# A minibinder interface with the mRNA interferase PemK

The starting design was a 90-residue minibinder that sat with one strand paired to a target strand and a helix lying alongside. Its target was the mRNA interferase PemK from Nostocales.

Target sequence: MERPVEYLTKGDVIVINYPFSDGSNSKKRPALLVATFGNNIIVCVITSKSGREKEIKLEDEDFLIGKLDLISYIHPDAIYTAKKSTAIRKLGSLKDGKINEVTTAIIEILQQAPSSPPPASKALERGKPPKNE

Starting design: ESLEEKILKEFRKIIKKKYGEKNSGVVVTKLDIFELKNGKLILFNIRNKKKDKNGEELPVSLLVYFNPKKDSIEGLLSLVLEFVEDFFFD

The predicted pose of the binder on its target:
């Protein structure tokens, strides 16, 4: 029997499973937690396929605790928010070096000066979390 | 043709080709593009109409960085569609 994830912190690799209103669920897929706020989390997309310039390879040796057993790719350039309740399992936590590699990549993207004033800066400062309710 | 129009056109083309229009309810309900010095942040607001019985479920928002000097629309959509498959398809 699986208990709710009690503690989520930056660098956790978690399983996301989204419940839809028709009673179905998303596939259970790993994501990298990069921030928490209130009842929400900010996560990076993890894929099994390579193909993006900014992808960061994730291997079992990058884990402080746990593993995936499958070569995966973290995408610091693809981010979404979710309710904490959709994080149904923690697979592990990454070593500080890998966490810093990912967050540095995110920060480098976000620190680019806007080329247009107000709408881009609003989006960059904080997009609203998805309303999953 | 704007970048937004190119992205949406290609998204619809791939969804139709790979999943068939009548068997997929996945749509991008809104796409926002925010300009940065070296690239763009693209906010994809996505929902699956087939999984939304009341028509009131809010879209999932995926924020993706796109550098037009290094990325193609096809590469961008390869990532977005892998997310869509995992999130919205059985």
């Amino acid at each position: 029997m699986e208990r709710p994830v009690e503690y989520l912190t930056k660098g956790d690799v978690i399983v996301i499973n989204y419940p839809f209103s028709d009673g179905s669920n998303s596939k259970k897929r790993p994501a990298l937690l990069v921030a928490t706020f209130g009842n929400n989390i900010i996560v990076c997309v993890i894929t099994s396929k390579s193909g993006r310039e900014k992808e960061i390879k994730l291997e079992d040796e990058d884990f402080l605790i746990g593993k995936l057993d499958l070569i995966s790719y973290i995408h610091p350039d693809a981010i979404y928010t979710a309710k904490k309740s959709t994080a149904i399992r923690k697979l592990g936590s990454l070593k500080d070096g890998k966490i810093n590699e990912v967050t540095t990549a995110i920060i480098e993207i976000l620190q680019q000066a806007p080329s247009s004033p107000p709408p881009a800066s609003k989006a960059l400062e904080r997009g609203k979390p998805p309303k999953n309710e | 043709e704007s970048l937004e129009e190119k992205i949406l056109k290609e998204f619809r083309k791939i969804i139709k080709k790979k999943y068939g229009e009548k068997n997929s309810g996945v749509v991008v309900t809104k796409l926002d593009i925010f300009e940065l010095k070296n690239g763009k942040l693209i906010l994809f607001n996505i929902r699956n109409k087939k999984k939304d019985k009341n028509g009131e479920e809010l879209p999932v928002s995926l924020l993706v960085y796109f550098n037009p000097k290094k990325d193609s629309i096809e590469g961008l959509l390869s990532l977005v569609l892998e997310f869509v498959e995992d999130f919205f398809f059985d």

All structures and effects described here were computed, and none was measured experimentally. Residues belong to the binder unless marked as the target's.

Strand 3 made backbone hydrogen bonds from L63 and Y65 to target I79 and D77. Helix 2 laid L79, F83, F87 and F88 across a surface that included target A78, Y80, Y18 and F20, while D86 formed a salt bridge with target R29. Strand 1 and the following turn met target Q112 to S115, and the loop around K51 met target F20 to S24. Each mutant was made from, and compared with, the best design so far, called the template.

## Strand 1 and the polar contacts

E35->P lowered predicted affinity. E35, in strand 1, had shared a backbone hydrogen bond with target S115. Proline restricts the backbone and may have strained the strand, but the mutant could not be placed reliably enough to tell.

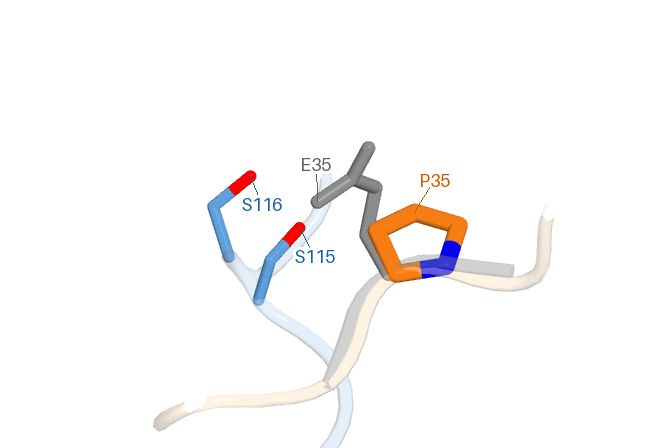
E35->P beside target S115 and S116, with the old side chain in gray, the new one in orange and target residues in blue. Only one of the repeated predictions is pictured each time, with dashes for its possible hydrogen bonds; the text follows the consensus of the predictions, so the two can differ.

The K51->D mutant was a poorer predicted binder. The loop lysine had rested against target F20 and D22 and hydrogen-bonded to target S21, D22 and S24. The new arrangement was uncertain, but aspartate would have less reach and might be repelled by target D22.

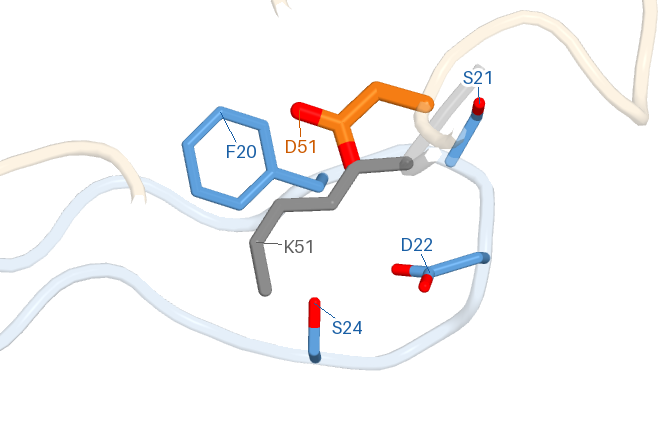
K51->D, laid onto the template's pose, with target F20, S21, D22 and S24.

With K50->Q + E82->K, predicted affinity was much lower. Loop residue K50 had only grazed target D22, whereas E82 in helix 2 had lain against target T47 and hydrogen-bonded to the backbone of target S48. Losing that bond was a plausible cause, although no dependable complex emerged and neither mutation was tested alone.

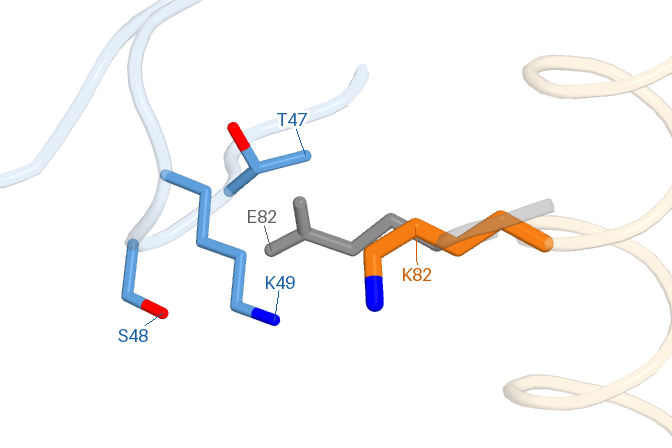
E82->K near target T47, S48 and K49.

L36->W gave a poorer predicted binder. L36 in strand 1 had leaned on target Q112. Where the tryptophan would sit remained unclear, but its bulk may have disturbed the backbone bonds on either side.

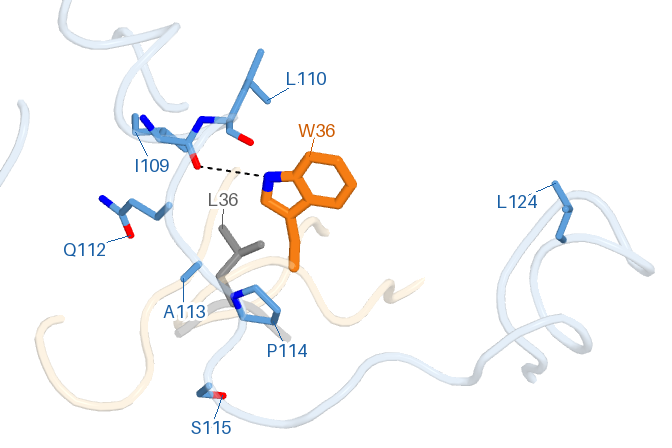
L36->W with target I109, L110 and Q112 to S115.

## Helix 2 and the target's aromatic patch

Predicted affinity was much lower for L76->S. This helix 2 leucine had made only marginal contact with target R52, and the mutant's placement was unresolved, so the contacts did not explain the loss. Leucine may have supported the binder's own fold in a way that a small polar residue could not.

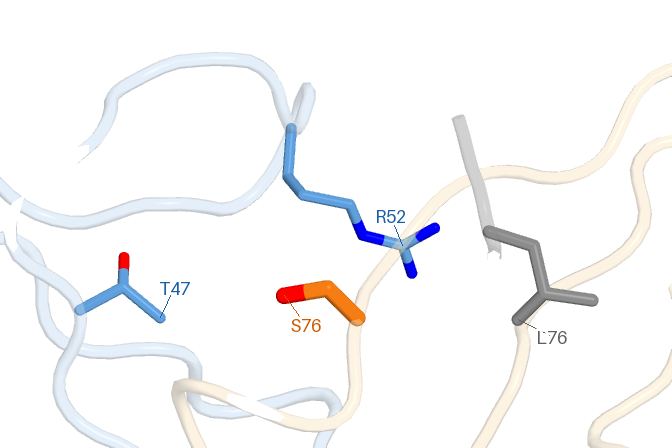
L76->S, superposed on the template's pose, near target T47 and R52.

D52->N + E57->W left predicted affinity about the same, and neither loop mutation was kept. Position 52 went from brushing target S21 to brushing target F20. E57 had hydrogen-bonded to target Y18, whereas W57 found no lasting partner. L58 came to rest against target F20, perhaps offsetting that loss.

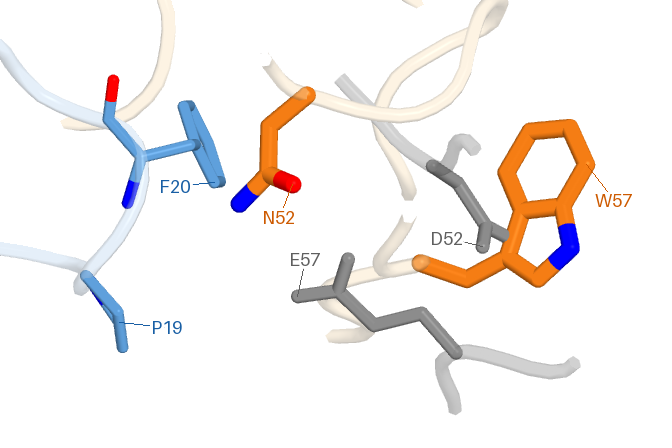
D52->N + E57->W near target P19 and F20, with the old binder laid onto the new pose.

L41->F + F87->T made a poorer predicted binder, with no well-defined binding mode. L41 in strand 2 had scarcely reached target I109 and L110, while F87 in helix 2 had nestled against target Y18, F20 and Y80. Threonine is small and ill suited to helices, so it probably covered those rings less well, though F41 could also have contributed.

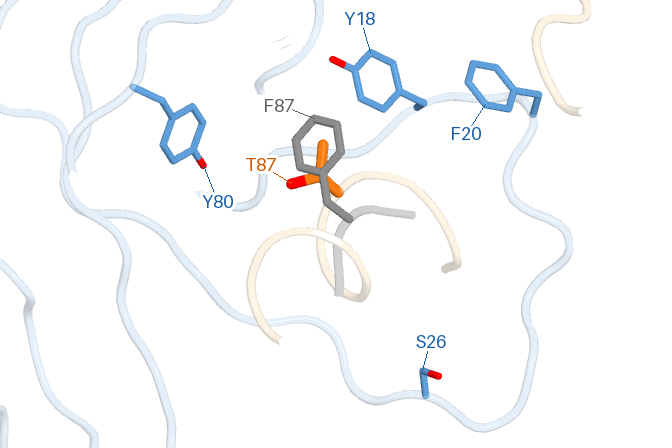
F87->T among target Y18, F20, S26 and Y80.

F87->M made a better predicted binder and became the template. Methionine kept the contacts with target Y18 and F20 but not with target Y80, and V60 in strand 3 gained contact with target Y18. A flexible, nonpolar side chain may have fitted these rings while letting the strand settle closer.

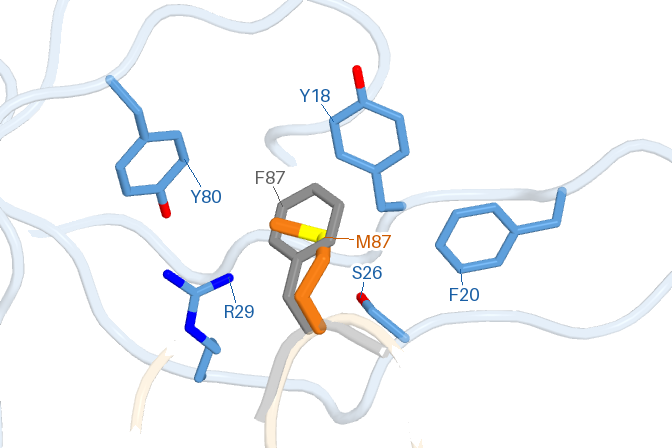
F87->M among target Y18, F20, S26, R29 and Y80.

## Strand 3 and its neighbors

On the template carrying M87, L63->Y + L76->W lowered predicted affinity. Y63 kept the backbone bond to target I79 and added packing there, while W76, like the leucine, hardly met target R52. K37, V60 and S61 gained contacts with target A113, Y80 and T81, respectively. However, E35 lost its backbone bond to target S115, E57 left target F20, and L79 left target H75. The gains apparently did not repay these losses.

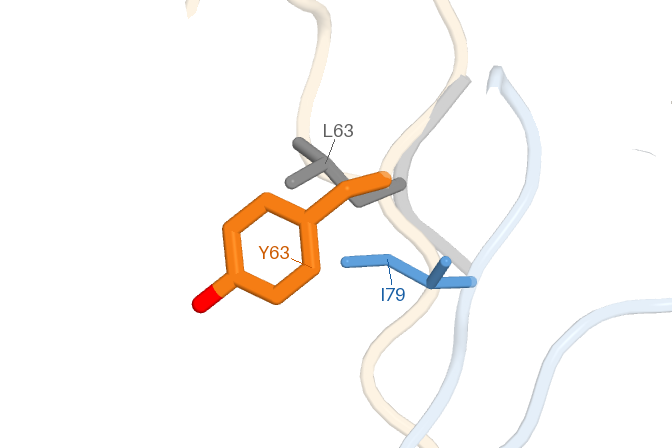
L63->Y beside target I79.

The N38->Q + L62->W mutant was a much poorer predicted binder. N38, in the turn after strand 1, had held target Q112 through packing and a backbone hydrogen bond, and L62 had sat against target Y80. Tryptophan may have crowded the paired strands, but the geometry was unreliable and either mutation could have mattered.

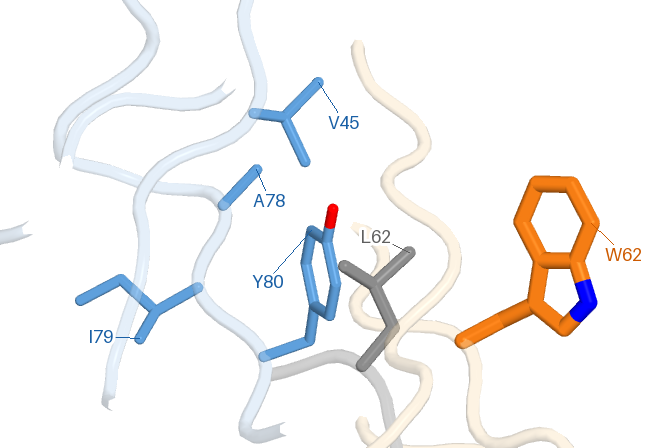
L62->W, laid onto the template's pose, with target V45, A78, I79 and Y80.

L36->N + Y65->K sharply lowered predicted affinity and left the binder's position in doubt. Y65 had contacted target K54, D77, I109 and Q112, with hydrogen bonds to target R52, D77 and Q112. Lysine removed the ring and would bring positive charge near target K54. That seemed a likely cost, although L36, another partner of target Q112, was replaced too.

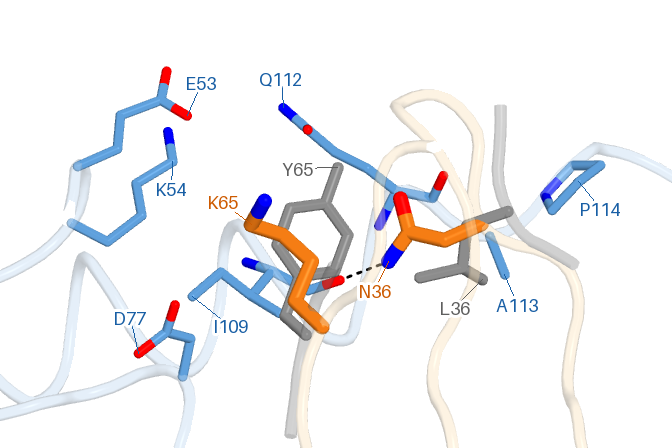
Y65->K + L36->N with target E53, K54, D77, I109 and Q112.

After V64->F, predicted affinity was much lower. In the template, this strand 3 valine lay in light contact with target R52, D77 and A78. No trustworthy pose showed where the ring went, but there may have been too little room for it so close to the strand pairing.

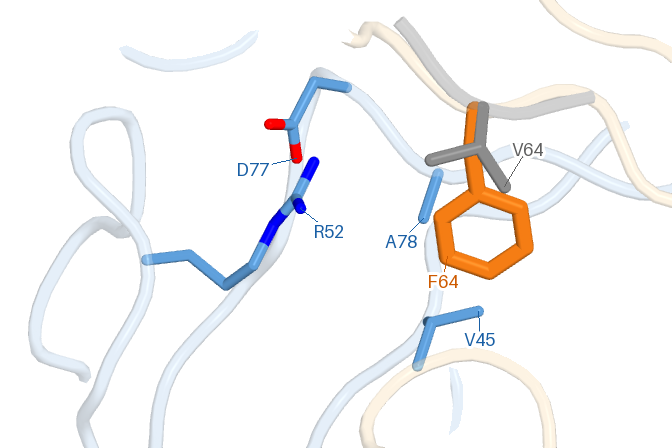
V64->F, superposed on the template's pose, with target V45, R52, D77 and A78.

## The surface around target A78 and Y80

L79->K produced a much poorer predicted binder, whose orientation was uncertain. From helix 2, L79 had covered target R52, H75 and A78. Lysine would replace a nonpolar contact with a positive charge beside the arginine, which probably suited this site badly.

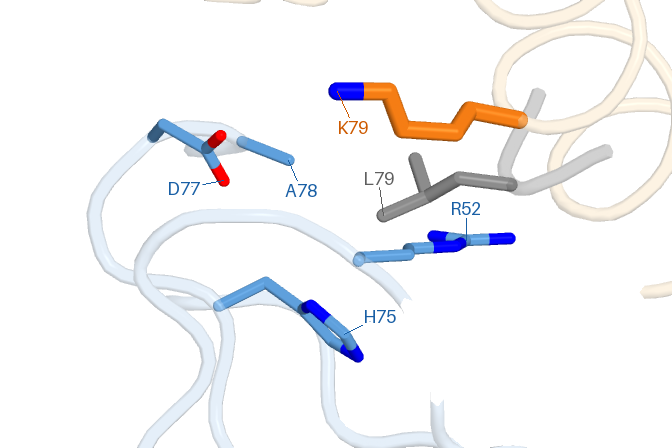
L79->K facing target R52, H75, D77 and A78.

For F83->H + F89->L, predicted affinity was far lower. F83 in helix 2 had pressed against target Y80, while F89, beyond the helix, had only skimmed target K27. The more polar histidine may have weakened the aromatic packing, but there was neither a clear structure nor a single mutant to confirm it.

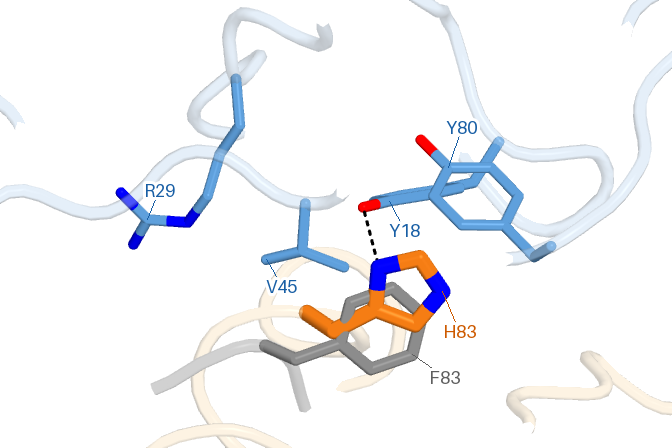
F83->H with target Y18, R29, V45 and Y80.

N54->L + L62->M was a much poorer predicted binder and could not be positioned with confidence. N54 had been at the fringe of target S21, and L62 had contacted target Y80. Position 62 may have needed leucine's branched shape, or the loop may have relied on asparagine to turn.

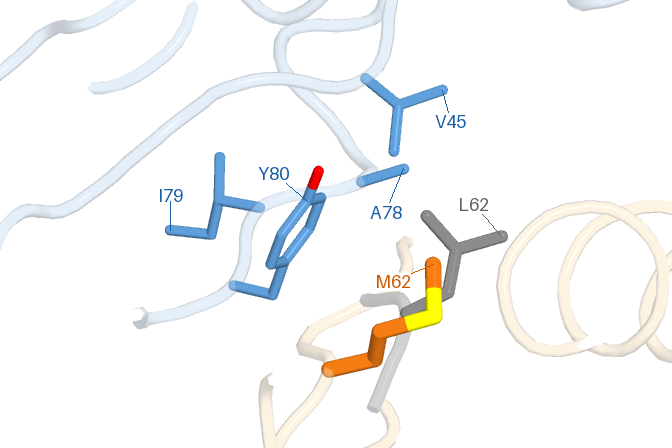
L62->M with target V45, A78, I79 and Y80.

## The loops around target S115 and S21

E35->P + F89->M was a much better predicted binder, and both mutations joined M87 in the template. P35 retained the backbone bond to target S115 and also lay against that residue. M89 remained only loosely in touch with target K27, and L62 gained contact with target A78. These modest changes did not fully explain so large a gain. Because E35->P alone had lowered predicted affinity in the starting design, the benefit could have come from M89 or from proline in combination with either methionine.

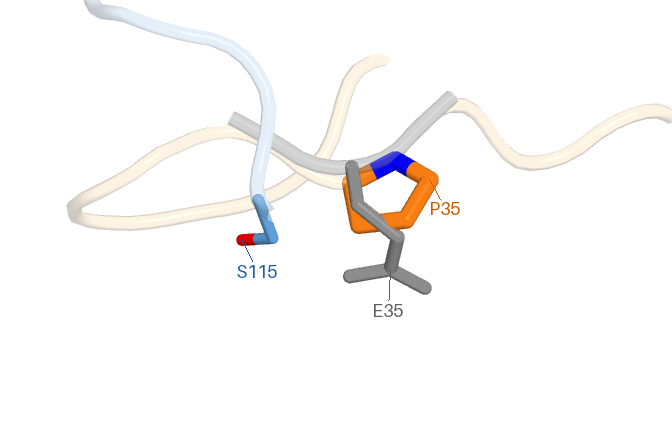
E35->P beside target S115.

E57->K greatly lowered predicted affinity. In this template, E57 lay against target F20 and S21 and hydrogen-bonded to both the backbone and side chain of that serine. The mutant's contacts were undetermined, but a lysine side chain cannot accept hydrogen bonds as glutamate does. Tryptophan had been tolerated here alongside D52->N, perhaps because E57 was less engaged in the starting design.

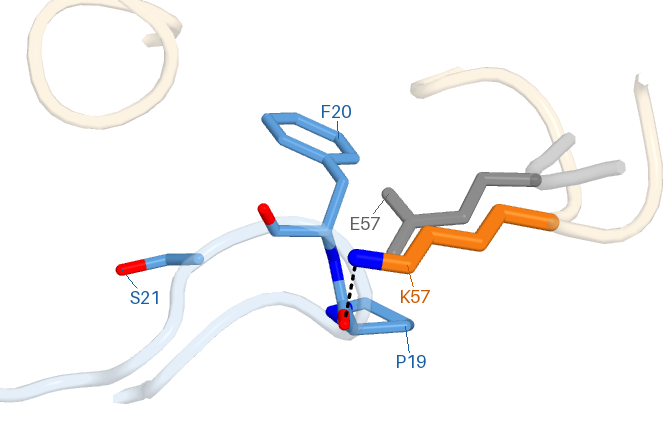
E57->K near target P19, F20 and S21.

With D52->N alone, predicted affinity was much lower. Either residue only brushed target S21, but neighboring K51 lost its packing against target F20 and D22 and its backbone bond to the latter. K50 gained a salt bridge to target D22, and L58 and V60 met target Y18 and Y80, respectively, without making up the difference. Aspartate may have held the loop in shape in this template, although the neutral result of D52->N + E57->W suggested that its role depended on context.

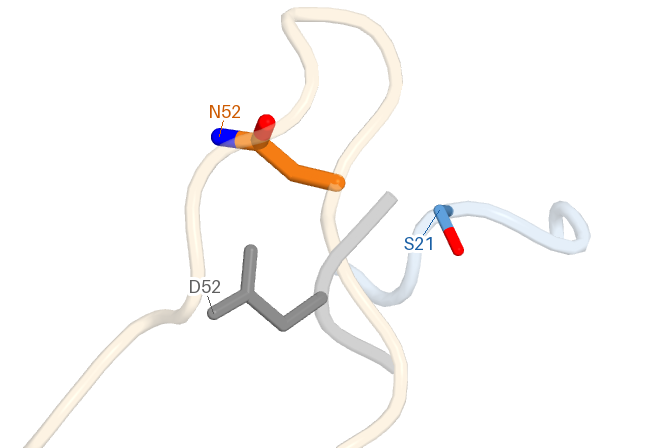
D52->N near target S21, with the old binder laid onto the new pose.

## The whole interface

The best design carried E35->P + F87->M + F89->M. It was a much better predicted binder than the start, with a confidently modelled interface in which M87 reached target Y80 as well as target Y18 and F20.

Final design: ESLEEKILKEFRKIIKKKYGEKNSGVVVTKLDIFPLKNGKLILFNIRNKKKDKNGEELPVSLLVYFNPKKDSIEGLLSLVLEFVEDMFMD

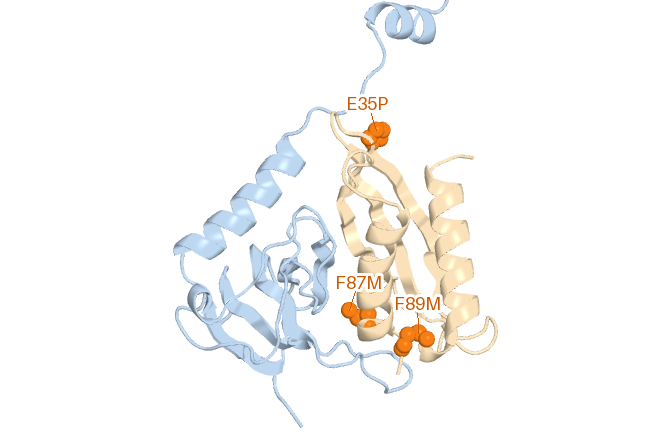
The final complex, with the target in pale blue, the binder in pale orange and side chains that differ from the start as orange spheres.

The predictions favored a strand paired with target D77 and I79, carrying leucine at 62, compact valine at 64 and tyrosine at 65. Beside it, they favored a nonpolar helix face, with L79 over target A78, F83 against target Y80 and flexible M87 on the aromatic patch. Polar contacts came from K51 and E57 at the target's S21 loop, E82 at target S48 and D86 at target R29. L36 suited target Q112, and P35 was favored only in the company of M87 and M89.

They argued against bulky rings at 36 and 64, positive charge at 57 and 79, and aspartate at 51. Evidence against replacing L62, Y65, E82 and F83 came only from paired mutations. Slight contact with the target did not make a position free to change, since predicted affinity fell steeply when serine replaced L76 or asparagine alone replaced D52.